# Antibody design against an Erysipelothrix PadR family regulator

A tyrosine on a β-strand marked the binding site on this PadR family transcriptional regulator from Erysipelothrix, with a helix carrying arginine, histidine and aspartate nearby. The binder was an antibody Fv, numbered sequentially along each chain. All structures and binding outcomes here were computed, and none was tested experimentally.

Target: MTETMIYVLMALQHRDMFGKEIVDWVAEKTNRRVVLGPGTLYTILAKFESDGYIYETNREGRARTYTMTTRGTSALHNAIDNYKQIILDAQEVLKEN

Starting Fv: VH: QVHLVQSGAEVKKPGASVKVSCKASGYIFTKYDMHWVRQAPGQRLEWMGWISYNGLLLRYSQKFQDRVTITRDTSASTAYMELSSLRSEDTAVYYCALMNTDETEPDYSIWGQGTMVTVSS VL: DIVMTQSPDSLAVSLGERATINCKSSQNLYFPADQKNDLAWYQQKPGQPPKLLFYWASNRASGVPDRFSGSGSGTDFTLTISSLQAEDVAVYYCHQDFSASHTFGGGTKVEIK

Predicted starting complex, target first:
């Protein structure tokens, strides 16, 4: 799972969102280090729907709101745990004592 | 066996805040997600939100997201739920519950004794 | 949010008779890759926290008597008590965790007729 994909899941962990909200949230959260184009976003969302991590819902007057499933939450947990382990391993290797 | 012990009953005025604590056994506190569920007298169970076993993830019910804050203190094996801007309709029993984070223990369900919060003028 | 609709709201059943409780979700709770329905049943007696009866619609939690059974798939689910006992007087709730935002049904109160 790429960094960009993880931030999309983080946005949907925070709350249900439609595409523009996801883009804006990720840009703000990362101080614009991660900026999603429409093609990239909807490719990621299509993959997440296929994997069962999210599903599309309509919300009062809005089309194509996305909602996280418990599988998506578990995938986000696993991705974060993997990065935490990488950081711990790197700290061990990089220490000079 | 695992036990969840919640803080005592509280009486609050409208507009105040309440913070309910939920203390768990130390080992299992870092293994399972903590959920908060409330029940007004004679009403259905209402899920309020959840914080992950490692404290990195949380999610609030849309109904409560503007007023609820869920936190945890791993060193004290304690989770907290704070509800602000209280109204009379927030009068309820508030439960904490541990649920599994994976499929290996899908029937894991441990609930606290409940904390009665009464909001009256 | 996924709406969970229980029927009936209350049910009076004679001792030893069958009690049937229905739950309907606004969203399909079945996930094909796991072959599981993210539906649970809880029993709550007065003054007590809820107790888990079934997970994944039909899987019995530890210590739940054989007279209880859970069935159904997709959007329609049933909890059945084959021979009602006095200790089964309680409110029963269905619950979904298919969505990251959990919801409970409105409850079904089971009483002795």

Each round applied swaps to the template, the best design up to that point, and was compared with it.

## Round 1: Asp102Gly and Gln35Lys

Heavy-chain Asp102Gly (CDR-H3) and light-chain Gln35Lys (CDR-L1) replaced residues with no stable target contact. Predicted affinity held steady, and the template stayed. Gly102 only grazed target Thr70 and Ser74, while Lys35 found no partner. Elsewhere, light-chain Ser99 gained a hydrogen bond to target Tyr55.

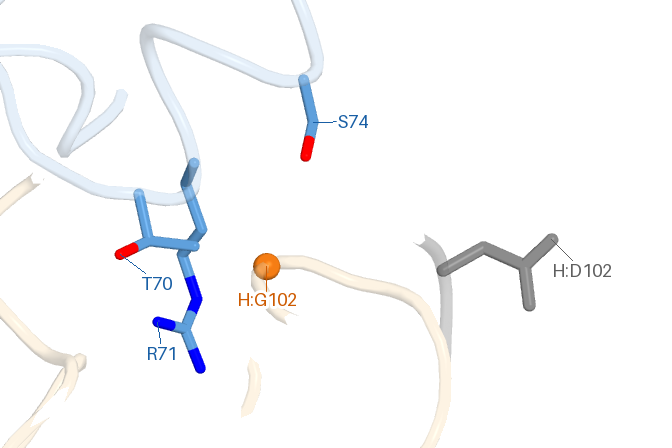
Heavy-chain Asp102Gly near target Thr70, Arg71 and Ser74, with the old binder overlaid on the new pose (old side chain gray, new residue orange, target blue). Throughout, dashed lines are the polar contacts of just the one model drawn; some don't hold up in repeat predictions, and the text doesn't count them.

## Round 2: Asn54Asp and Asp102Gly

Heavy-chain Asn54Asp changed a CDR-H2 residue that hydrogen-bonded to target Asp81, and heavy-chain Asp102Gly again removed a free side chain. Predicted affinity increased, making this the template.

Asp54 hydrogen-bonded to target His77, despite lying near the like charge of Asp81. Heavy-chain Leu56 met target Ile80, heavy-chain Leu57 left target Leu76, and the Ser99 hydrogen bond reappeared. A carboxylate is a good acceptor for histidine, so Asp54 was the likelier contributor, though it was never tested alone.

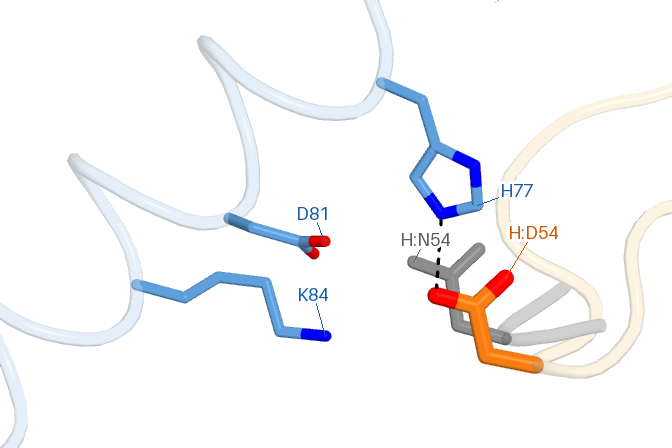
Heavy-chain Asn54Asp with target His77, Asp81 and Lys84.

## Round 3: Leu58Arg

Heavy-chain Leu58Arg altered a CDR-H2 residue whose backbone hydrogen-bonded to target Gln13. Predicted affinity was unchanged, and the swap was dropped. Arginine made the same backbone bond, suggesting that the side chain mattered little.

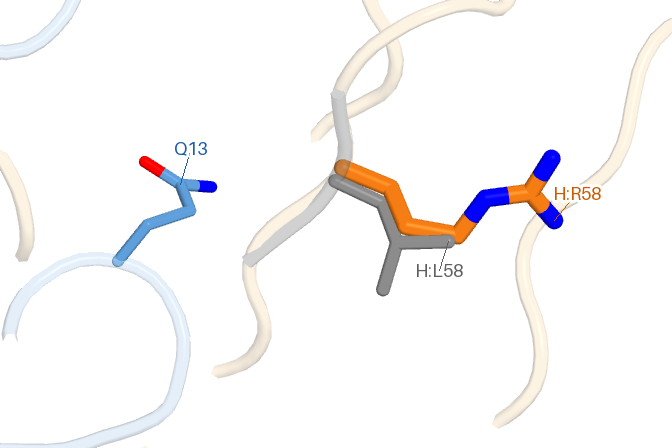
Heavy-chain Leu58Arg with target Gln13.

## Round 4: Leu57Lys

Heavy-chain Leu57Lys put a charge where CDR-H2 rested against target His77. Predicted affinity decreased, so leucine stayed.

Lys57 still touched His77 and formed a salt bridge with target Asp81. However, heavy-chain Tyr53 and Asp54 lost their hold on His77, and heavy-chain Trp50 left target Thr73. The new ion pair probably cost more in surrounding fit than it returned.

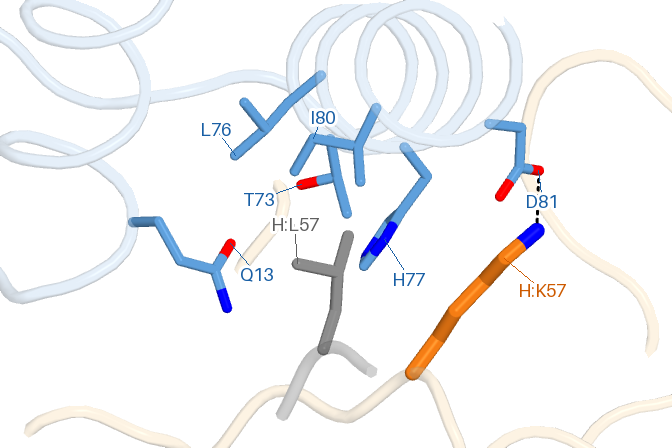
Heavy-chain Leu57Lys among target Gln13, Thr73, Leu76, His77, Ile80 and Asp81.

## Round 5: Phe98Leu and Ser99Thr

Light-chain Phe98Leu and Ser99Thr changed neighbors in CDR-L3. Phe98 lay against target Tyr55 and Thr69, Ser99 touched and hydrogen-bonded to Tyr55, and both made backbone bonds to target Thr70. The pair decreased predicted affinity and was discarded.

The backbone bonds survived, but Leu98 lost the ring's packing, Thr99 touched Tyr55 without hydrogen-bonding, and light-chain Gln27 slipped off it. New salt bridges, from heavy-chain Lys31 and Asp54 to target Asp81 and Lys84 respectively, did not compensate. Poorer coverage of Tyr55 was a plausible cause, attributable to either swap.

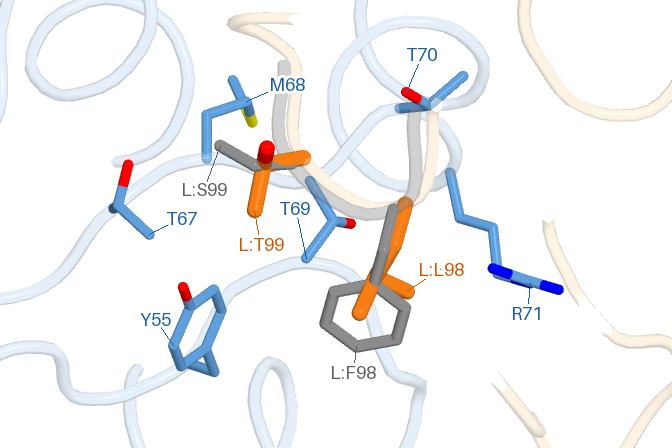
Light-chain Phe98Leu and Ser99Thr with target Tyr55 and Thr67 through Arg71.

## Round 6: Phe31Ile, Asp97Glu and Phe98Ala

The light chain received Phe31Ile, Asp97Glu and Phe98Ala. Phe31 in CDR-L1 had covered target Asp51, Gly52 and Arg71. Asp97 and Phe98 made backbone bonds to target Thr70, with Phe98 also against Tyr55 and Thr69.

Predicted affinity decreased sharply, and the template was retained. The complex could not be modelled reliably, leaving no contacts to interpret. Losing both aromatic rings may have removed too much packing surface, but the swaps could not be separated.

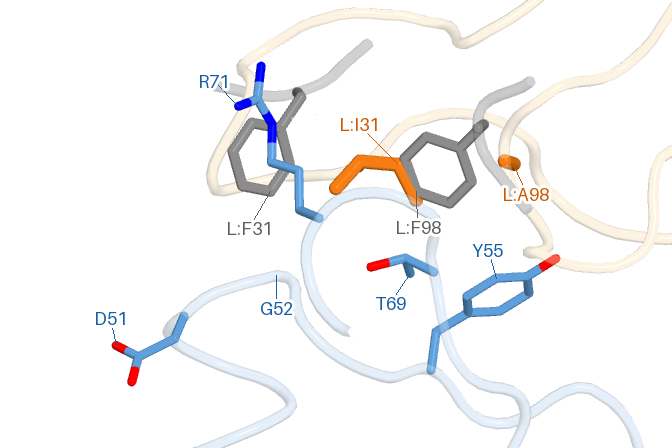
Light-chain Phe98Ala and Phe31Ile with target Asp51, Gly52, Tyr55, Thr69 and Arg71.

## Round 7: Ile28Thr

Heavy-chain Ile28Thr changed a CDR-H1 residue away from the target. With predicted affinity level, the template stood. Threonine made no contact either, which probably explained the tolerance.

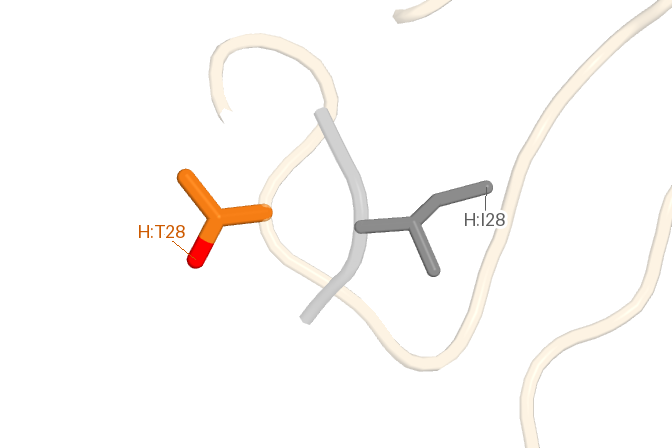
Heavy-chain Ile28Thr, with no target residue close enough to draw.

## Round 8: Asp38Gly

Light-chain Asp38Gly removed a CDR-L1 side chain that formed a salt bridge with target Arg71 in the template. A large increase in predicted affinity followed, and this became the template.

Gly38 made no lasting contact. Light-chain Asp34 settled against Arg71, light-chain Phe31 left target Gly52, and heavy-chain Asp54 paired with target Lys84. These shifts did not clearly explain so large a gain. Glycine may have let the loop relax, or relieved crowding of acidic groups around the arginine.

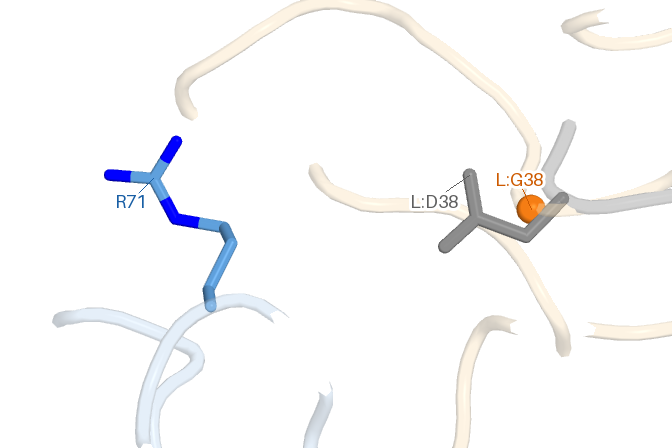
Light-chain Asp38Gly with target Arg71.

## Round 9: Met34Leu

Heavy-chain Met34Leu replaced a CDR-H1 residue without target contacts. Predicted affinity stayed about the same, and methionine was kept. Leucine also stayed off the target. The bridge from heavy-chain Asp54 to target Lys84 vanished, suggesting that it contributed little.

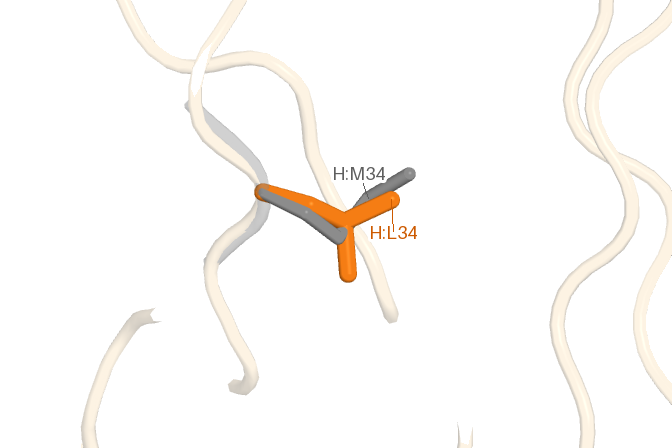
Heavy-chain Met34Leu, with no target residue within drawing range.

## Round 10: Ser109Ala

Heavy-chain Ser109Ala removed a CDR-H3 hydroxyl that had no target partner. Predicted affinity was unaffected, as was the template. Alanine likewise lay outside the interface.

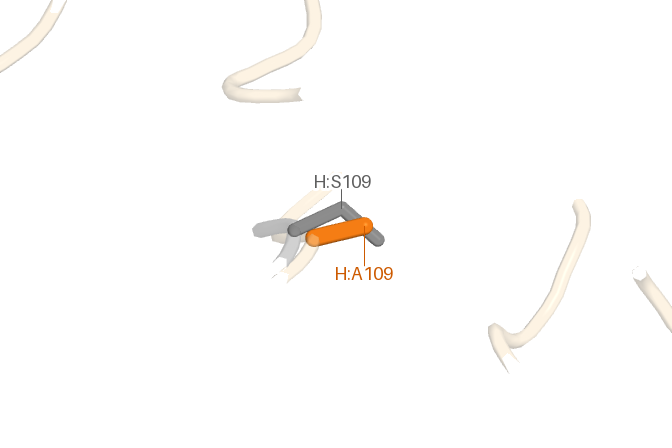
Heavy-chain Ser109Ala, with no target residue near enough to show.

## Round 11: Leu58Arg

Heavy-chain Leu58Arg returned on the newer template, where Leu58 still bonded to target Gln13 through its backbone. It left predicted affinity level and was not adopted. The backbone bond persisted, while the bridge from heavy-chain Asp54 to target Lys84 lapsed without evident cost.

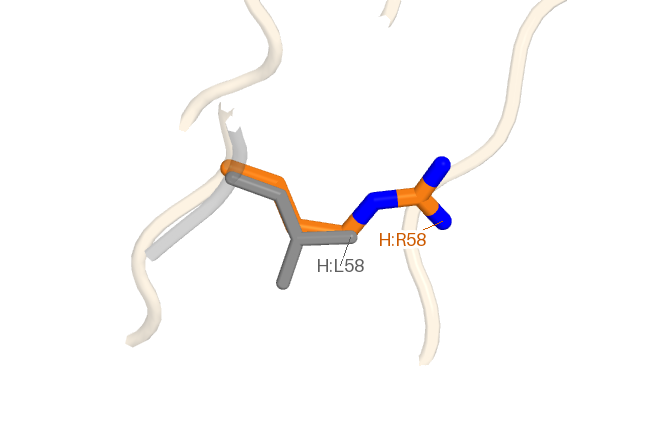
Heavy-chain Leu58Arg, with no target residue drawn.

## Round 12: Leu58Arg, Tyr30Leu and Ala33Gln

Heavy-chain Leu58Arg, at the backbone bond to target Gln13, was combined with light-chain Tyr30Leu and Ala33Gln in CDR-L1. Tyr30 had no stable contact, and Ala33 only brushed target Arg71. Together they increased predicted affinity, and all three entered the template.

Gln33 lay against target Asp51 and hydrogen-bonded to it, and light-chain Pro32 met target Gly52. Light-chain Asp34 lost its packing against Arg71 but was salt-bridged to it, and the bridge to target Lys84 disappeared. Arg58 kept the backbone bond, and Leu30 touched nothing. Glutamine's longer reach and amide donor offered the simplest explanation, although Tyr30Leu could have helped by reshaping the loop.

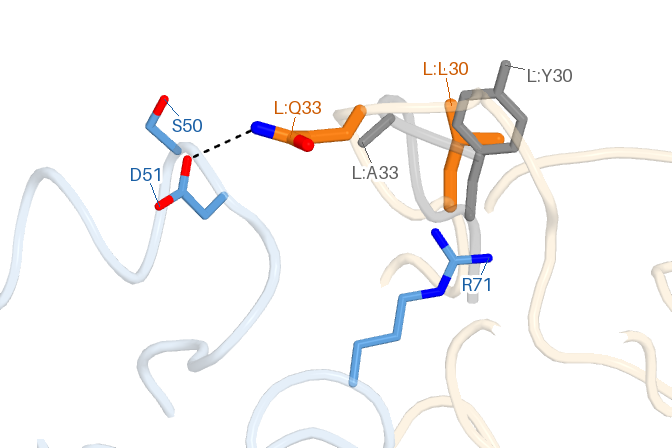
Light-chain Ala33Gln and Tyr30Leu with target Ser50, Asp51 and Arg71.

## Round 13: Asp107Lys and Ser101Thr

Heavy-chain Asp107Lys (CDR-H3) and light-chain Ser101Thr (CDR-L3) changed residues lacking steady target contacts. No real change in predicted affinity resulted, so neither was kept. Both replacements stayed clear of the target, and a new hydrogen bond from heavy-chain Tyr53 to target Asp81 brought no apparent benefit.

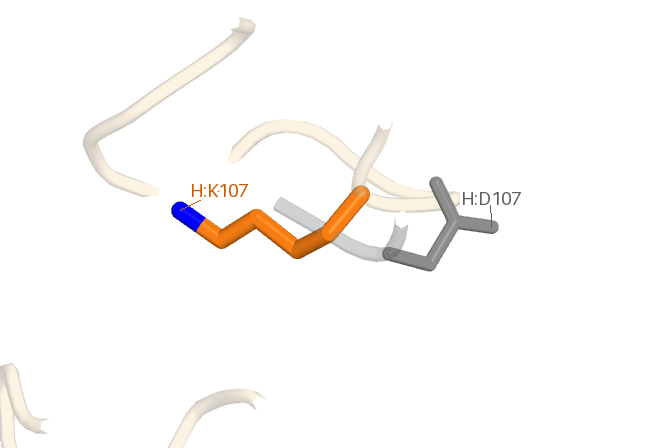
Heavy-chain Asp107Lys, too far from the target for any of its residues to appear.

## Round 14: Glu103Pro and Ser99Leu

Heavy-chain Glu103Pro changed a CDR-H3 residue lying against target Arg71, while light-chain Ser99Leu replaced the serine that touched and hydrogen-bonded to target Tyr55. Predicted affinity decreased, and both were dropped.

Pro103 still touched Arg71, and the bridge to target Lys84 returned. Leu99 contacted target Tyr55 and Thr67 but offered no hydroxyl, and light-chain Ile2 lost touch with Tyr55. As in round 5, a larger residue at 99 may have disturbed the fit around the tyrosine, though proline could also have strained CDR-H3.

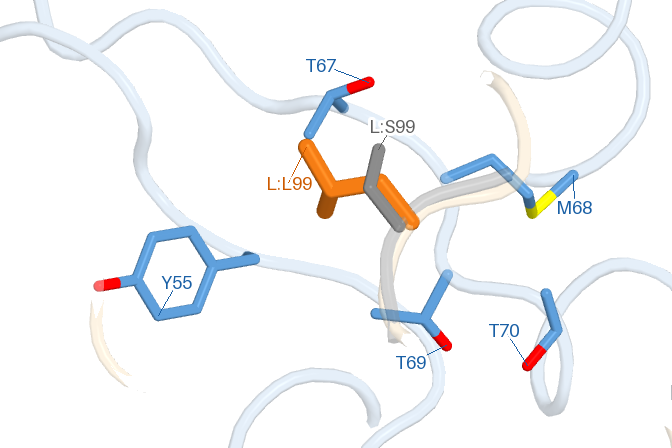
Light-chain Ser99Leu with target Tyr55 and Thr67 through Thr70.

## Round 15: Trp50Asn and Ala100Leu

Heavy-chain Trp50Asn replaced the CDR-H2 ring against target Thr73. Light-chain Ala100Leu enlarged a CDR-L3 residue that touched target Met68 and bonded to it backbone to backbone. The decrease in predicted affinity was large, and the template remained.

Asn50 made no stable contact, whereas Leu100 kept its Met68 interactions and reached Thr73. Heavy-chain Gly102 gained a backbone bond to target Arg71, but heavy-chain Arg59 lost its bond to the backbone of target Leu12. Leucine probably could not replace the broad tryptophan surface, or itself crowded the interface.

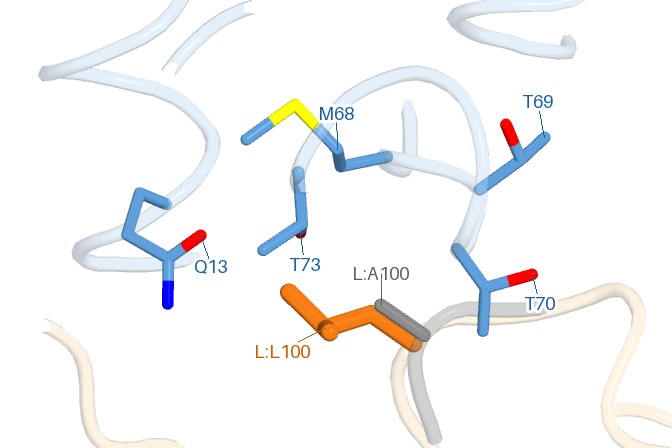
Light-chain Ala100Leu with target Gln13, Met68, Thr69, Thr70 and Thr73.

## The resulting design

The round 12 design was the best overall, with a confidently modelled interface and a large increase in predicted affinity over the start. It carried heavy-chain Asn54Asp, Leu58Arg and Asp102Gly, plus light-chain Tyr30Leu, Ala33Gln and Asp38Gly.

Final Fv: VH: QVHLVQSGAEVKKPGASVKVSCKASGYIFTKYDMHWVRQAPGQRLEWMGWISYDGLLRRYSQKFQDRVTITRDTSASTAYMELSSLRSEDTAVYYCALMNTGETEPDYSIWGQGTMVTVSS VL: DIVMTQSPDSLAVSLGERATINCKSSQNLLFPQDQKNGLAWYQQKPGQPPKLLFYWASNRASGVPDRFSGSGSGTDFTLTISSLQAEDVAVYYCHQDFSASHTFGGGTKVEIK

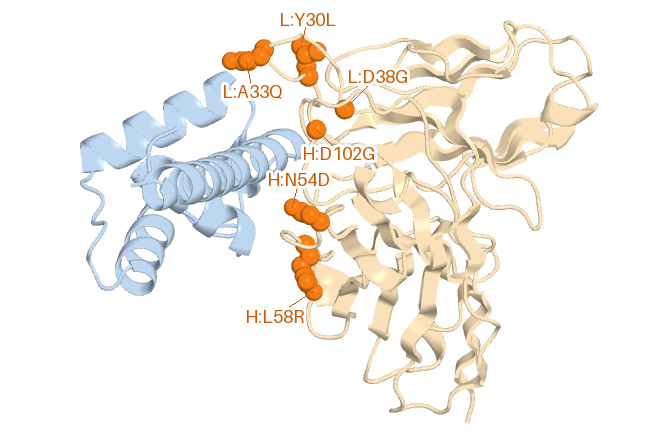
The final complex, with the target pale blue, the binder pale orange and side chains differing from the start as orange spheres.

## What the predictions favored

On the light chain, the predictions favored aromatic Phe98 and small, polar Ser99 against target Tyr55, with the CDR-L3 backbone bonded to target Met68 and Thr70. They also favored Phe31 and Asp34 at target Arg71, glycine at 38, and probably a donor such as Gln33 for target Asp51.

On the heavy chain, the preferred design placed Trp50 over target Thr73, surrounded target His77 with Tyr53, Leu57 and the acceptor Asp54, and set Leu56 against target Ile80. Arg59 paired with target Asp16, while position 58 accepted leucine or arginine.

Designs that shrank the interface aromatics or enlarged light-chain Ser99 had lower predicted affinity, although those swaps always came with others. The predictions also argued against trading a close fit for a salt bridge, as heavy-chain Lys57 did.